# Nanobody design against a spider BTB domain-containing protein

An exposed phenylalanine, with a second phenylalanine and an aspartate one helical turn away, marks the site considered here. The target is a BTB domain-containing protein from Araneoidea, possibly a single domain of it, and the binder is a 115-residue nanobody. All structures and outcomes are computed, and none rests on measurement.

Target sequence: MKENRDNKVNITDLTPQVFKTMLTYIYSGKTGELTVQSAGELLFAADKYELLDLKRVCCDKLKSCISVENVLKTLVLGYLHDKDLKMFAMDFICNSCEEFEALEKTTEWKNLREKIPSLAMDVLTGLVKSKDKKLKRYK

Starting nanobody: QVQLQESGGGLVQAGGSLRLSCAASGSSVSSKYTTWYRQAPGKQREWVATMFNNGSIFYASSVEGRFTLSRDNAKNTVYLQMNSLKPEDTAVYYCNLNKGKRHYWGQGTQVTVSS

The predicted pose of the binder on its target:
């Protein structure tokens, strides 16, 4: 966790809505209704300020809404903030191998390869291992 | 043609256990993944747990350590073992089977946990 300086929330680091939701959580233990977008933003705040239960709430929401359209962003969020979320997103990708061709063409995949090449390699390795196991099951 | 049937719900005292079943017909439970959701009256549907085809299992934080997913491919059934039940676990429980781009839902089974 960051030091005492990080206990003073800088409003410019968080949108007003993320800040309000975080305050609501601190006072009530509840976040209200989250979207995929707001859960990701709140996860950043929760991880930065070591609000572990809020982190779990955000990760549960992201897992609940996992889809081909959001899985790469969710994978990056897991890589940065939560290993369990990363593993969840990885398993989703590997069990949706027929859809990887579409993911590979996205800006999100290109950015991943450029900025976090080790994670992109992990995705490709996982896809190869998944296909090997499927071939053995067909026999 | 794909049909899912949840069963095993009922009334149980806090601290008790139930095992829910999701039996599939017209499709294999070894599809892409199986998910359990629950919904209490007046609340949004809540994710409970997901099992992927590779055997990986993930739980919502509210149930982790108390609930266990398993699968019996011969019976084409997924089970949710629910231990140490609490009143906040009261809900209608639904299973969801994802096959490609299609999602299949059961009708739900009611779980009621009394204090």
């Amino acid at each position: 966790m960051k030091e005492n300086r990080d206990n003073k929330v800088n409003i410019t680091d968080l949108t007003p809505q993320v800040f309000k939701t975080m305050l609501t959580y601190i006072y009530s233990g509840k976040t209200g209704e989250l979207t995929v977008q707001s859960a990701g933003e709140l996860l950043f705040a929760a991880d930065k300020y070591e609000l572990l239960d809020l982190k779990r709430v955000c990760c549960d929401k992201l897992k609940s809404c996992i889809s081909v359209e959001n899985v790469l962003k969710t994978l990056v969020l897991g890589y940065l903030h939560d290993k369990d979320l990363k593993m969840f997103a990885m398993d989703f990708i590997c069990n949706s191998c027929e859809e990887f061709e579409a993911l590979e063409k996205t800006t999100e995949w290109k950015n991943l390869r450029e900025k976090i090449p080790s994670l992109a390699m992990d995705v490709l390795t996982g896809l190869v291992k998944s296909k090997d196991k499927k071939l053995k099951r067909y026999k | 043609q794909v049909q899912l049937q949840e069963s095993g719900g009922g009334l149980v005292q806090a601290g008790g256990s139930l095992r829910l079943s999701c039996a599939a017909s017209g499709s294999s439970v070894s599809s892409k993944y199986t998910t359990w959701y629950r919904q209490a009256p007046g609340k949004q549907r809540e994710w409970v747990a997901t099992m992927f085809n590779n055997g990986s299992i993930f739980y919502a934080s509210s149930v982790e350590g108390r609930f266990t997913l398993s699968r019996d491919n011969a019976k084409n059934t997924v089970y949710l073992q629910m231990n140490s039940l609490k009143p906040e676990d009261t809900a209608v429980y639904y299973c969801n089977l994802n096959k490609g781009k299609r999602h299949y839902w059961g009708q739900g089974t009611q779980v009621t946990v009394s204090s």

Numbering is sequential along each chain and follows no antibody scheme. Each design is made from the best one so far, called the parent sequence, and every replacement is in the binder.

## Design 1

One would expect the variant with phenylalanine 52 to asparagine and phenylalanine 58 to valine to bind far more weakly than the parent sequence. Both rings belong to CDR2: Phe52 lies against target Phe88, Asp91 and Phe92, and Phe58 against target Asp84, Met87, Phe88 and Asp91. The variant has no reliable bound structure, plausibly because smaller side chains cannot cover this partly hydrophobic helix face.

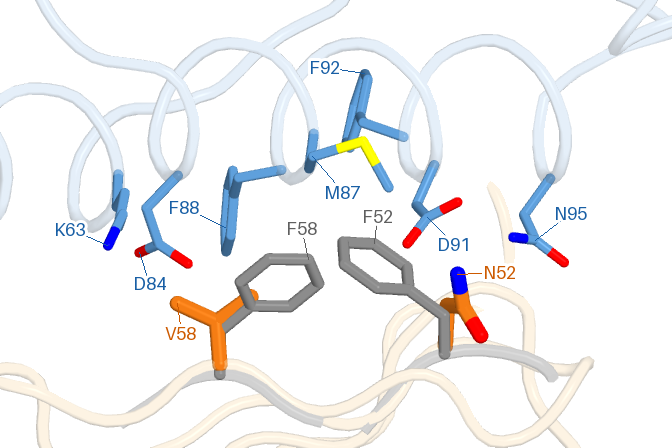
Phenylalanine 52 to asparagine and phenylalanine 58 to valine on the parent pose, with old side chains gray, new ones orange, and target residues including Phe88 and Phe92 blue. These views use one predicted model apiece and draw its polar contacts as dashes; a bond that most other predictions lack is treated as absent in the text.

## Design 2

Introducing lysine 32 to threonine and phenylalanine 58 to asparagine greatly decreases predicted affinity. In the parent, CDR1 Lys32 rests against target Ser96, while Phe58 covers target Met87 and Phe88. The variant cannot be placed with confidence. A small amide probably suits that nonpolar patch poorly, although either replacement could contribute.

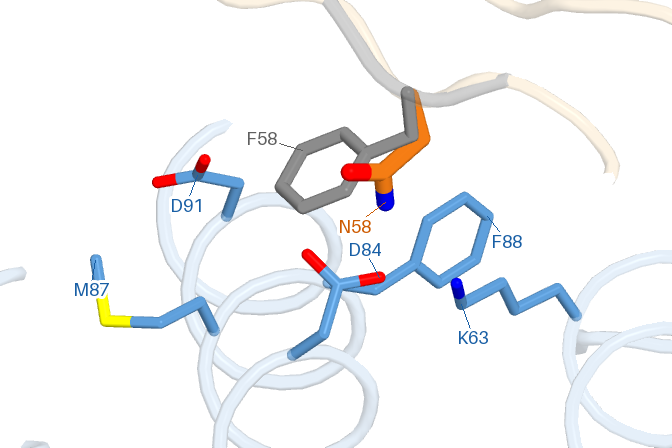
Phenylalanine 58 to asparagine on the parent pose, beside target Asp84, Met87 and Phe88.

## Design 3

Serine 56 to arginine with lysine 101 to arginine places above the parent sequence in predicted binding. In CDR2, Ser56 hydrogen-bonds to target Asp91, whereas the arginine forms a salt bridge with it and leans on target Met87. In CDR3, Lys101 only grazes target Glu99, whereas Arg101 forms salt bridges with target Glu69 and Glu99. Long side chains ending in broad, positive guanidinium groups appear to suit these carboxylates. Both replacements are carried forward.

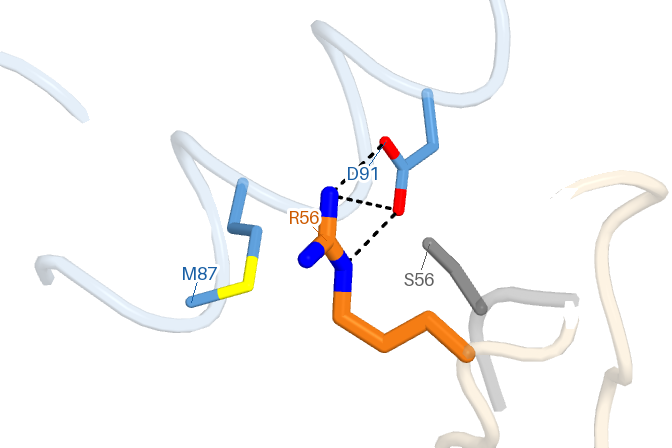
Serine 56 to arginine, with target Met87 and Asp91.

## Design 4

Following asparagine 98 to isoleucine and histidine 103 to phenylalanine, both in CDR3, computed affinity turns out lower than the new parent's. Position 98 trades a marginal contact with target Ser96 for one with target Phe92. His103 has no stable partner, and Phe103 merely brushes target Ile66. These faint contacts do not explain the decline, and the parent stands.

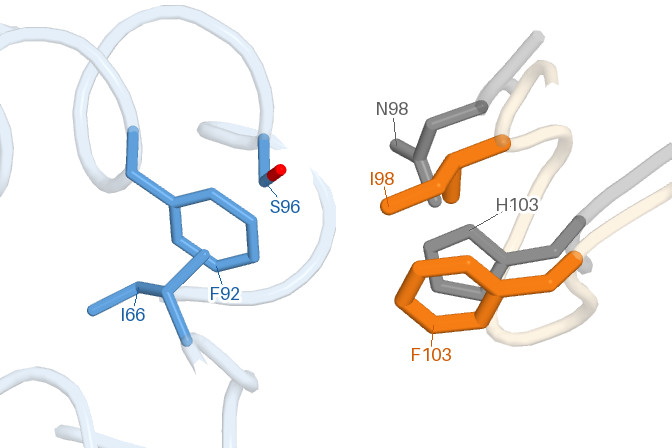
Asparagine 98 to isoleucine and histidine 103 to phenylalanine, with target Ile66, Phe92 and Ser96.

## Design 5

Judged against the parent sequence, phenylalanine 52 to lysine with asparagine 98 to serine confers greatly diminished predicted binding. No dependable pose emerges. Since binder Asn98 hardly reaches the target, the likelier cause is a flexible, charged chain replacing the ring beside target Phe88 and Phe92.

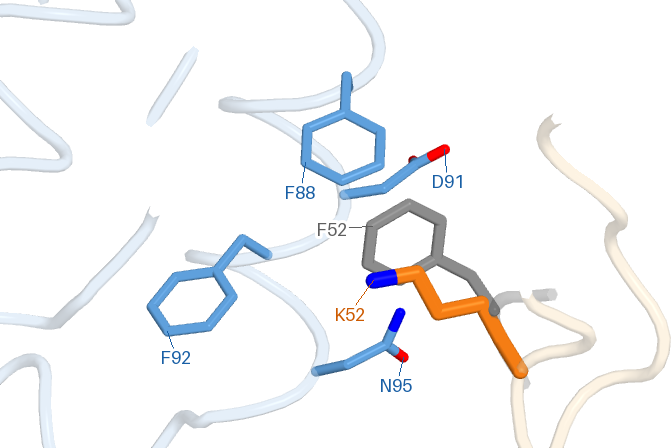
Phenylalanine 52 to lysine, with target Phe88, Asp91 and Phe92.

## Design 6

Arginine 56 to methionine with arginine 101 to asparagine is predicted to make a far looser binder than the parent sequence. The binding mode becomes uncertain. Methionine might still lie against target Met87, but neither neutral side chain can reproduce the salt bridges to target Asp91, Glu69 and Glu99.

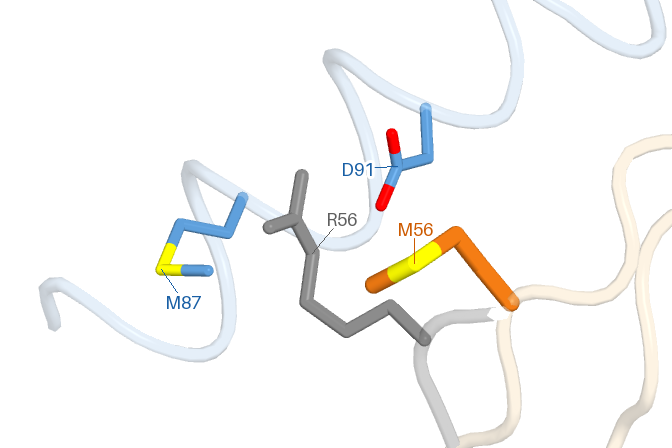
Arginine 56 to methionine, with target Met87 and Asp91.

## Design 7

One would expect the variant with phenylalanine 52 to arginine and phenylalanine 58 to valine to bind much less tightly than the parent sequence. Both rings flanking target Phe88 are gone, and the complex is poorly defined. Arginine could in principle pair with target Asp91, but that prospect apparently cannot offset the lost packing.

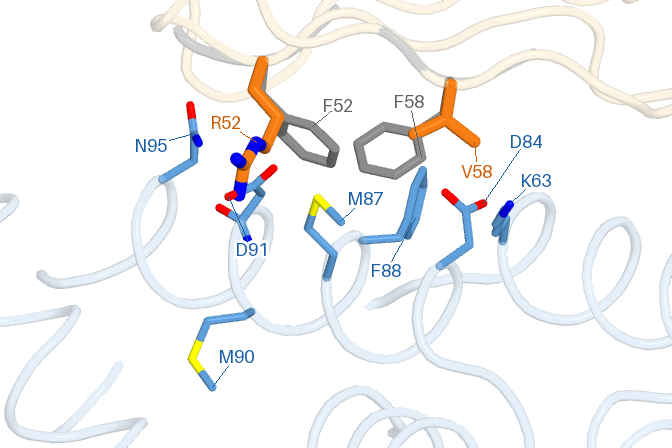
Phenylalanine 52 to arginine and phenylalanine 58 to valine on the parent pose, with target Met87, Phe88 and Asp91.

## Design 8

Introducing arginine 56 to alanine and arginine 101 to glutamine sharply decreases modelled affinity relative to the parent sequence. No trustworthy pose remains. Alanine is probably too short to reach target Met87 and Asp91, and glutamine offers target Glu69 and Glu99 no charge. As in design 6, at least one arginine seems important.

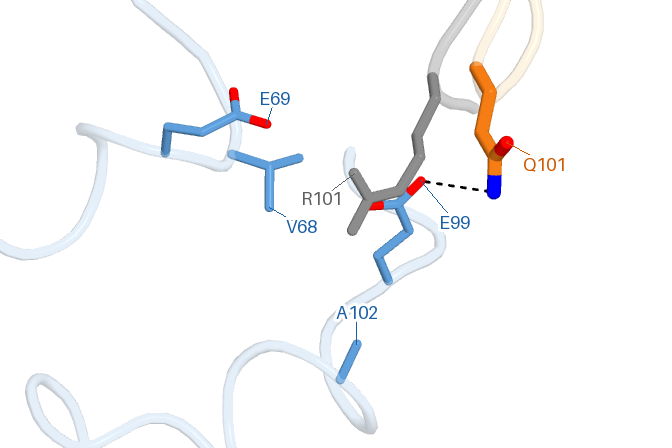
Arginine 101 to glutamine, with target Val68, Glu69 and Glu99.

## Design 9

Threonine 50 to valine with phenylalanine 52 to asparagine places far below the parent sequence in predicted binding. Both original CDR2 residues contact target Phe88, and the variant finds no settled position. Valine nearly preserves threonine's shape, so suspicion falls mainly on the missing ring.

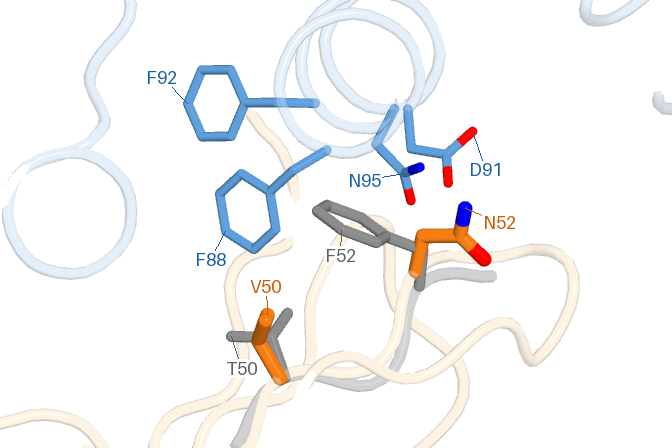
Threonine 50 to valine and phenylalanine 52 to asparagine on the parent pose, with target Phe88 and Phe92.

## Design 10

Following threonine 50 to methionine and phenylalanine 52 to glutamate, computed affinity turns out far lower than the parent's. The new contacts cannot be assigned reliably. Glutamate would bring negative charge close to target Asp91, and the longer methionine may crowd target Phe88.

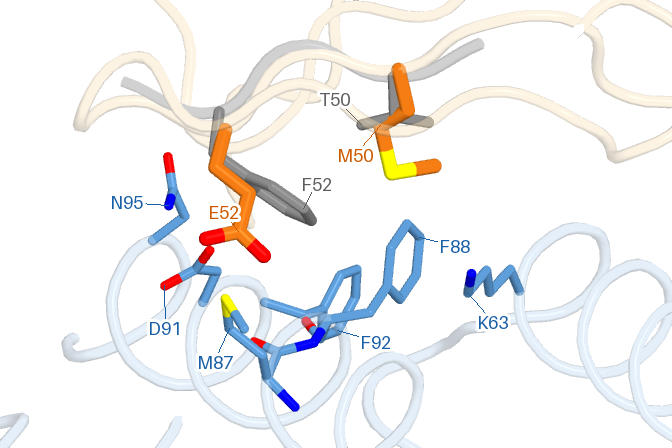
Threonine 50 to methionine and phenylalanine 52 to glutamate on the parent pose, with target Phe88, Asp91 and Phe92.

## Design 11

Judged against the parent sequence, phenylalanine 52 to leucine with arginine 101 to phenylalanine confers much weaker predicted binding. No convincing complex results. Leucine is hydrophobic but presents no flat face to target Phe88 and Phe92, while Phe101 cannot form salt bridges with the target glutamates. Either loss could be responsible.

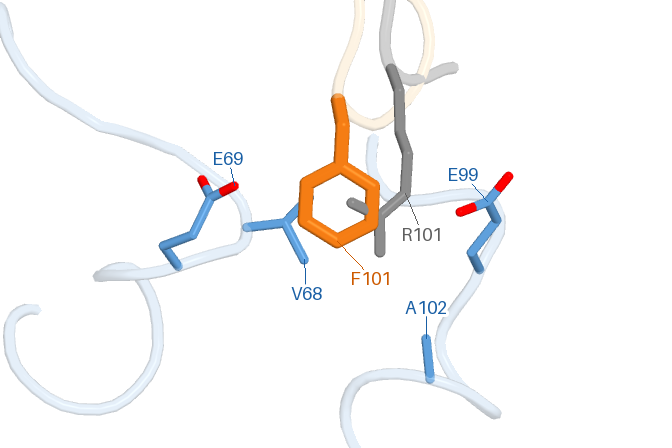
Arginine 101 to phenylalanine, with target Val68, Glu69 and Glu99.

## Design 12

Tyrosine 33 to isoleucine with asparagine 53 to serine is predicted to make a tighter binder than the parent sequence. In CDR1, Ile33 keeps the tyrosine's contact with target Phe92 and adds target Asn95. In CDR2, Ser53 gives up the asparagine's packing against Asn95 but retains the backbone and side-chain hydrogen bonds to it. Elsewhere, binder Lys99 gains a salt bridge with target Glu98. The smaller side chains may let the loops settle more favorably, and both replacements are carried forward.

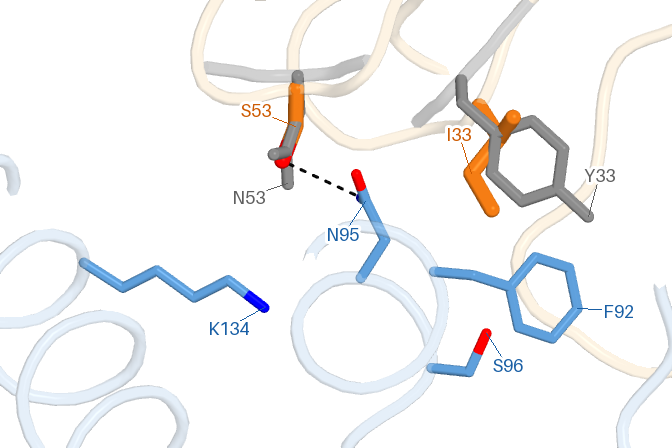
Tyrosine 33 to isoleucine and asparagine 53 to serine, with target Phe92 and Asn95.

## Design 13

One would expect the variant with threonine 50 to isoleucine and phenylalanine 58 to lysine to bind far more weakly than the new parent sequence. Both positions adjoin target Phe88 in the parent, and the variant's placement is doubtful. Despite nearby target Asp84, lysine seems a poor substitute for the ring, though added bulk at position 50 may also interfere.

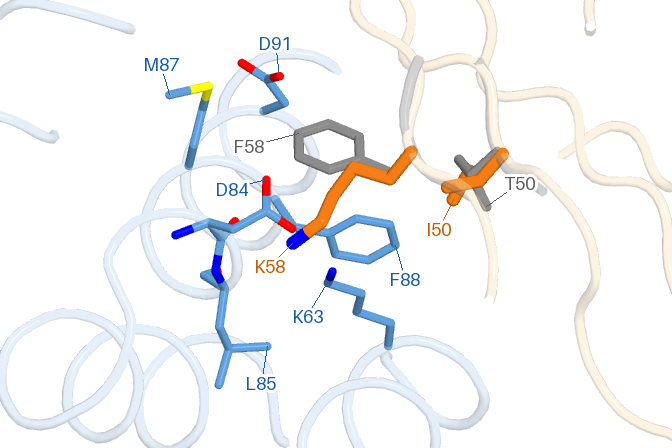
Threonine 50 to isoleucine and phenylalanine 58 to lysine on the parent pose, with target Asp84, Met87 and Phe88.

## Design 14

Introducing serine 30 to alanine and phenylalanine 52 to leucine greatly decreases predicted affinity relative to the parent sequence. No reliable pose is found. CDR1 Ser30 only skims target Arg137, whereas Phe52 now contacts target Phe88, Asp91, Phe92 and Asn95. Although leucine is not tested alone, this suggests that hydrophobicity is insufficient at position 52.

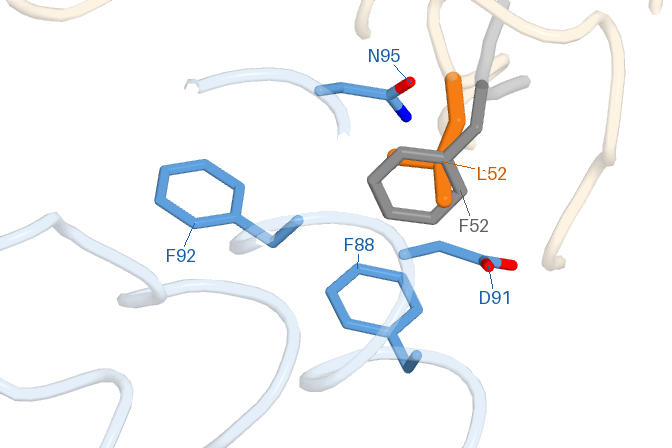
Phenylalanine 52 to leucine, with target Phe88, Asp91, Phe92 and Asn95.

## Design 15

Isoleucine 33 to methionine with phenylalanine 52 to tyrosine places about level with the parent sequence in predicted binding. Tyr52 preserves packing against target Phe88, Asp91 and Phe92, and hydrogen-bonds to the Phe88 backbone. Met33 keeps target Phe92 but exchanges Asn95 for Ser96.

Binder Asn54 now rests against target Asn95, and binder Gly100 gains a backbone hydrogen bond with target Ser96. However, binder Ser53 loses its hydrogen bonds to Asn95, and binder Lys99 its salt bridge. With an aromatic ring retained, gains and losses appear to cancel, and the parent is kept.

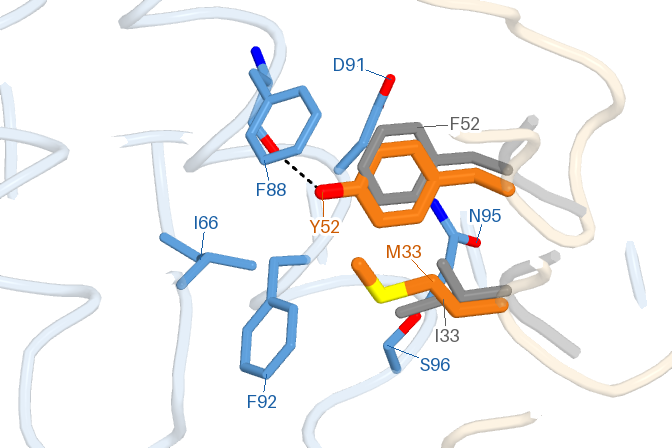
Isoleucine 33 to methionine and phenylalanine 52 to tyrosine, with target Phe88, Phe92, Asn95 and Ser96.

## Design 16

Following phenylalanine 52 to isoleucine and arginine 101 to lysine, computed affinity turns out far lower than the parent's. The bound arrangement is uncertain. Branched isoleucine may fit poorly against target Phe88 and Phe92. Lysine keeps the charge, but in the starting nanobody it lacks the salt bridges that Arg101 makes to target Glu69 and Glu99, so both replacements may contribute.

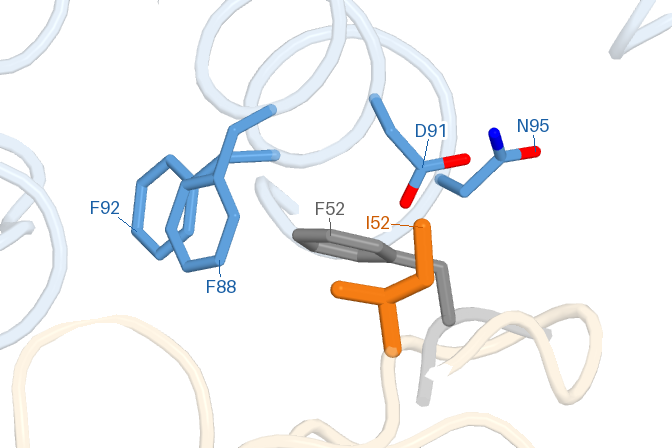
Phenylalanine 52 to isoleucine, with target Phe88, Asp91 and Phe92.

## Final sequence and predicted preferences

Design 12 is the best overall, with a confidently modelled interface and far better predicted binding than the start. It carries tyrosine 33 to isoleucine, asparagine 53 to serine, serine 56 to arginine and lysine 101 to arginine.

Final sequence: QVQLQESGGGLVQAGGSLRLSCAASGSSVSSKITTWYRQAPGKQREWVATMFSNGRIFYASSVEGRFTLSRDNAKNTVYLQMNSLKPEDTAVYYCNLNKGRRHYWGQGTQVTVSS

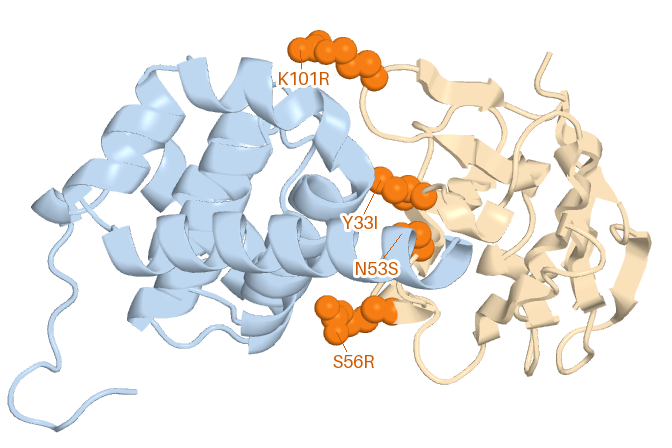
The final complex, with the target pale blue, the binder pale orange, and side chains that differ from the start as orange spheres.

The predictions favor aromatic rings at binder positions 52 and 58, covering target Met87, Phe88 and Phe92. Tyrosine appears tolerated at 52. Around this core they favor arginines at binder positions 56 and 101, paired with target Asp91 and with Glu69 and Glu99 respectively. They also favor compact Ile33 together with hydrogen-bonding Ser53 beside target Asn95.

The binder framework adds contacts that no design tests, including Trp47 against target Asp60, Lys63 and Ser64, and hydrogen bonds from binder Ser61 to target Asp60.

Because replacements always come in pairs, individual preferences remain inferences. Within that limit, the predictions argue against nonaromatic side chains at 52 or 58, even hydrophobic ones, against neutralizing both arginines, and against hydrophobic replacements at 98 and 103 together.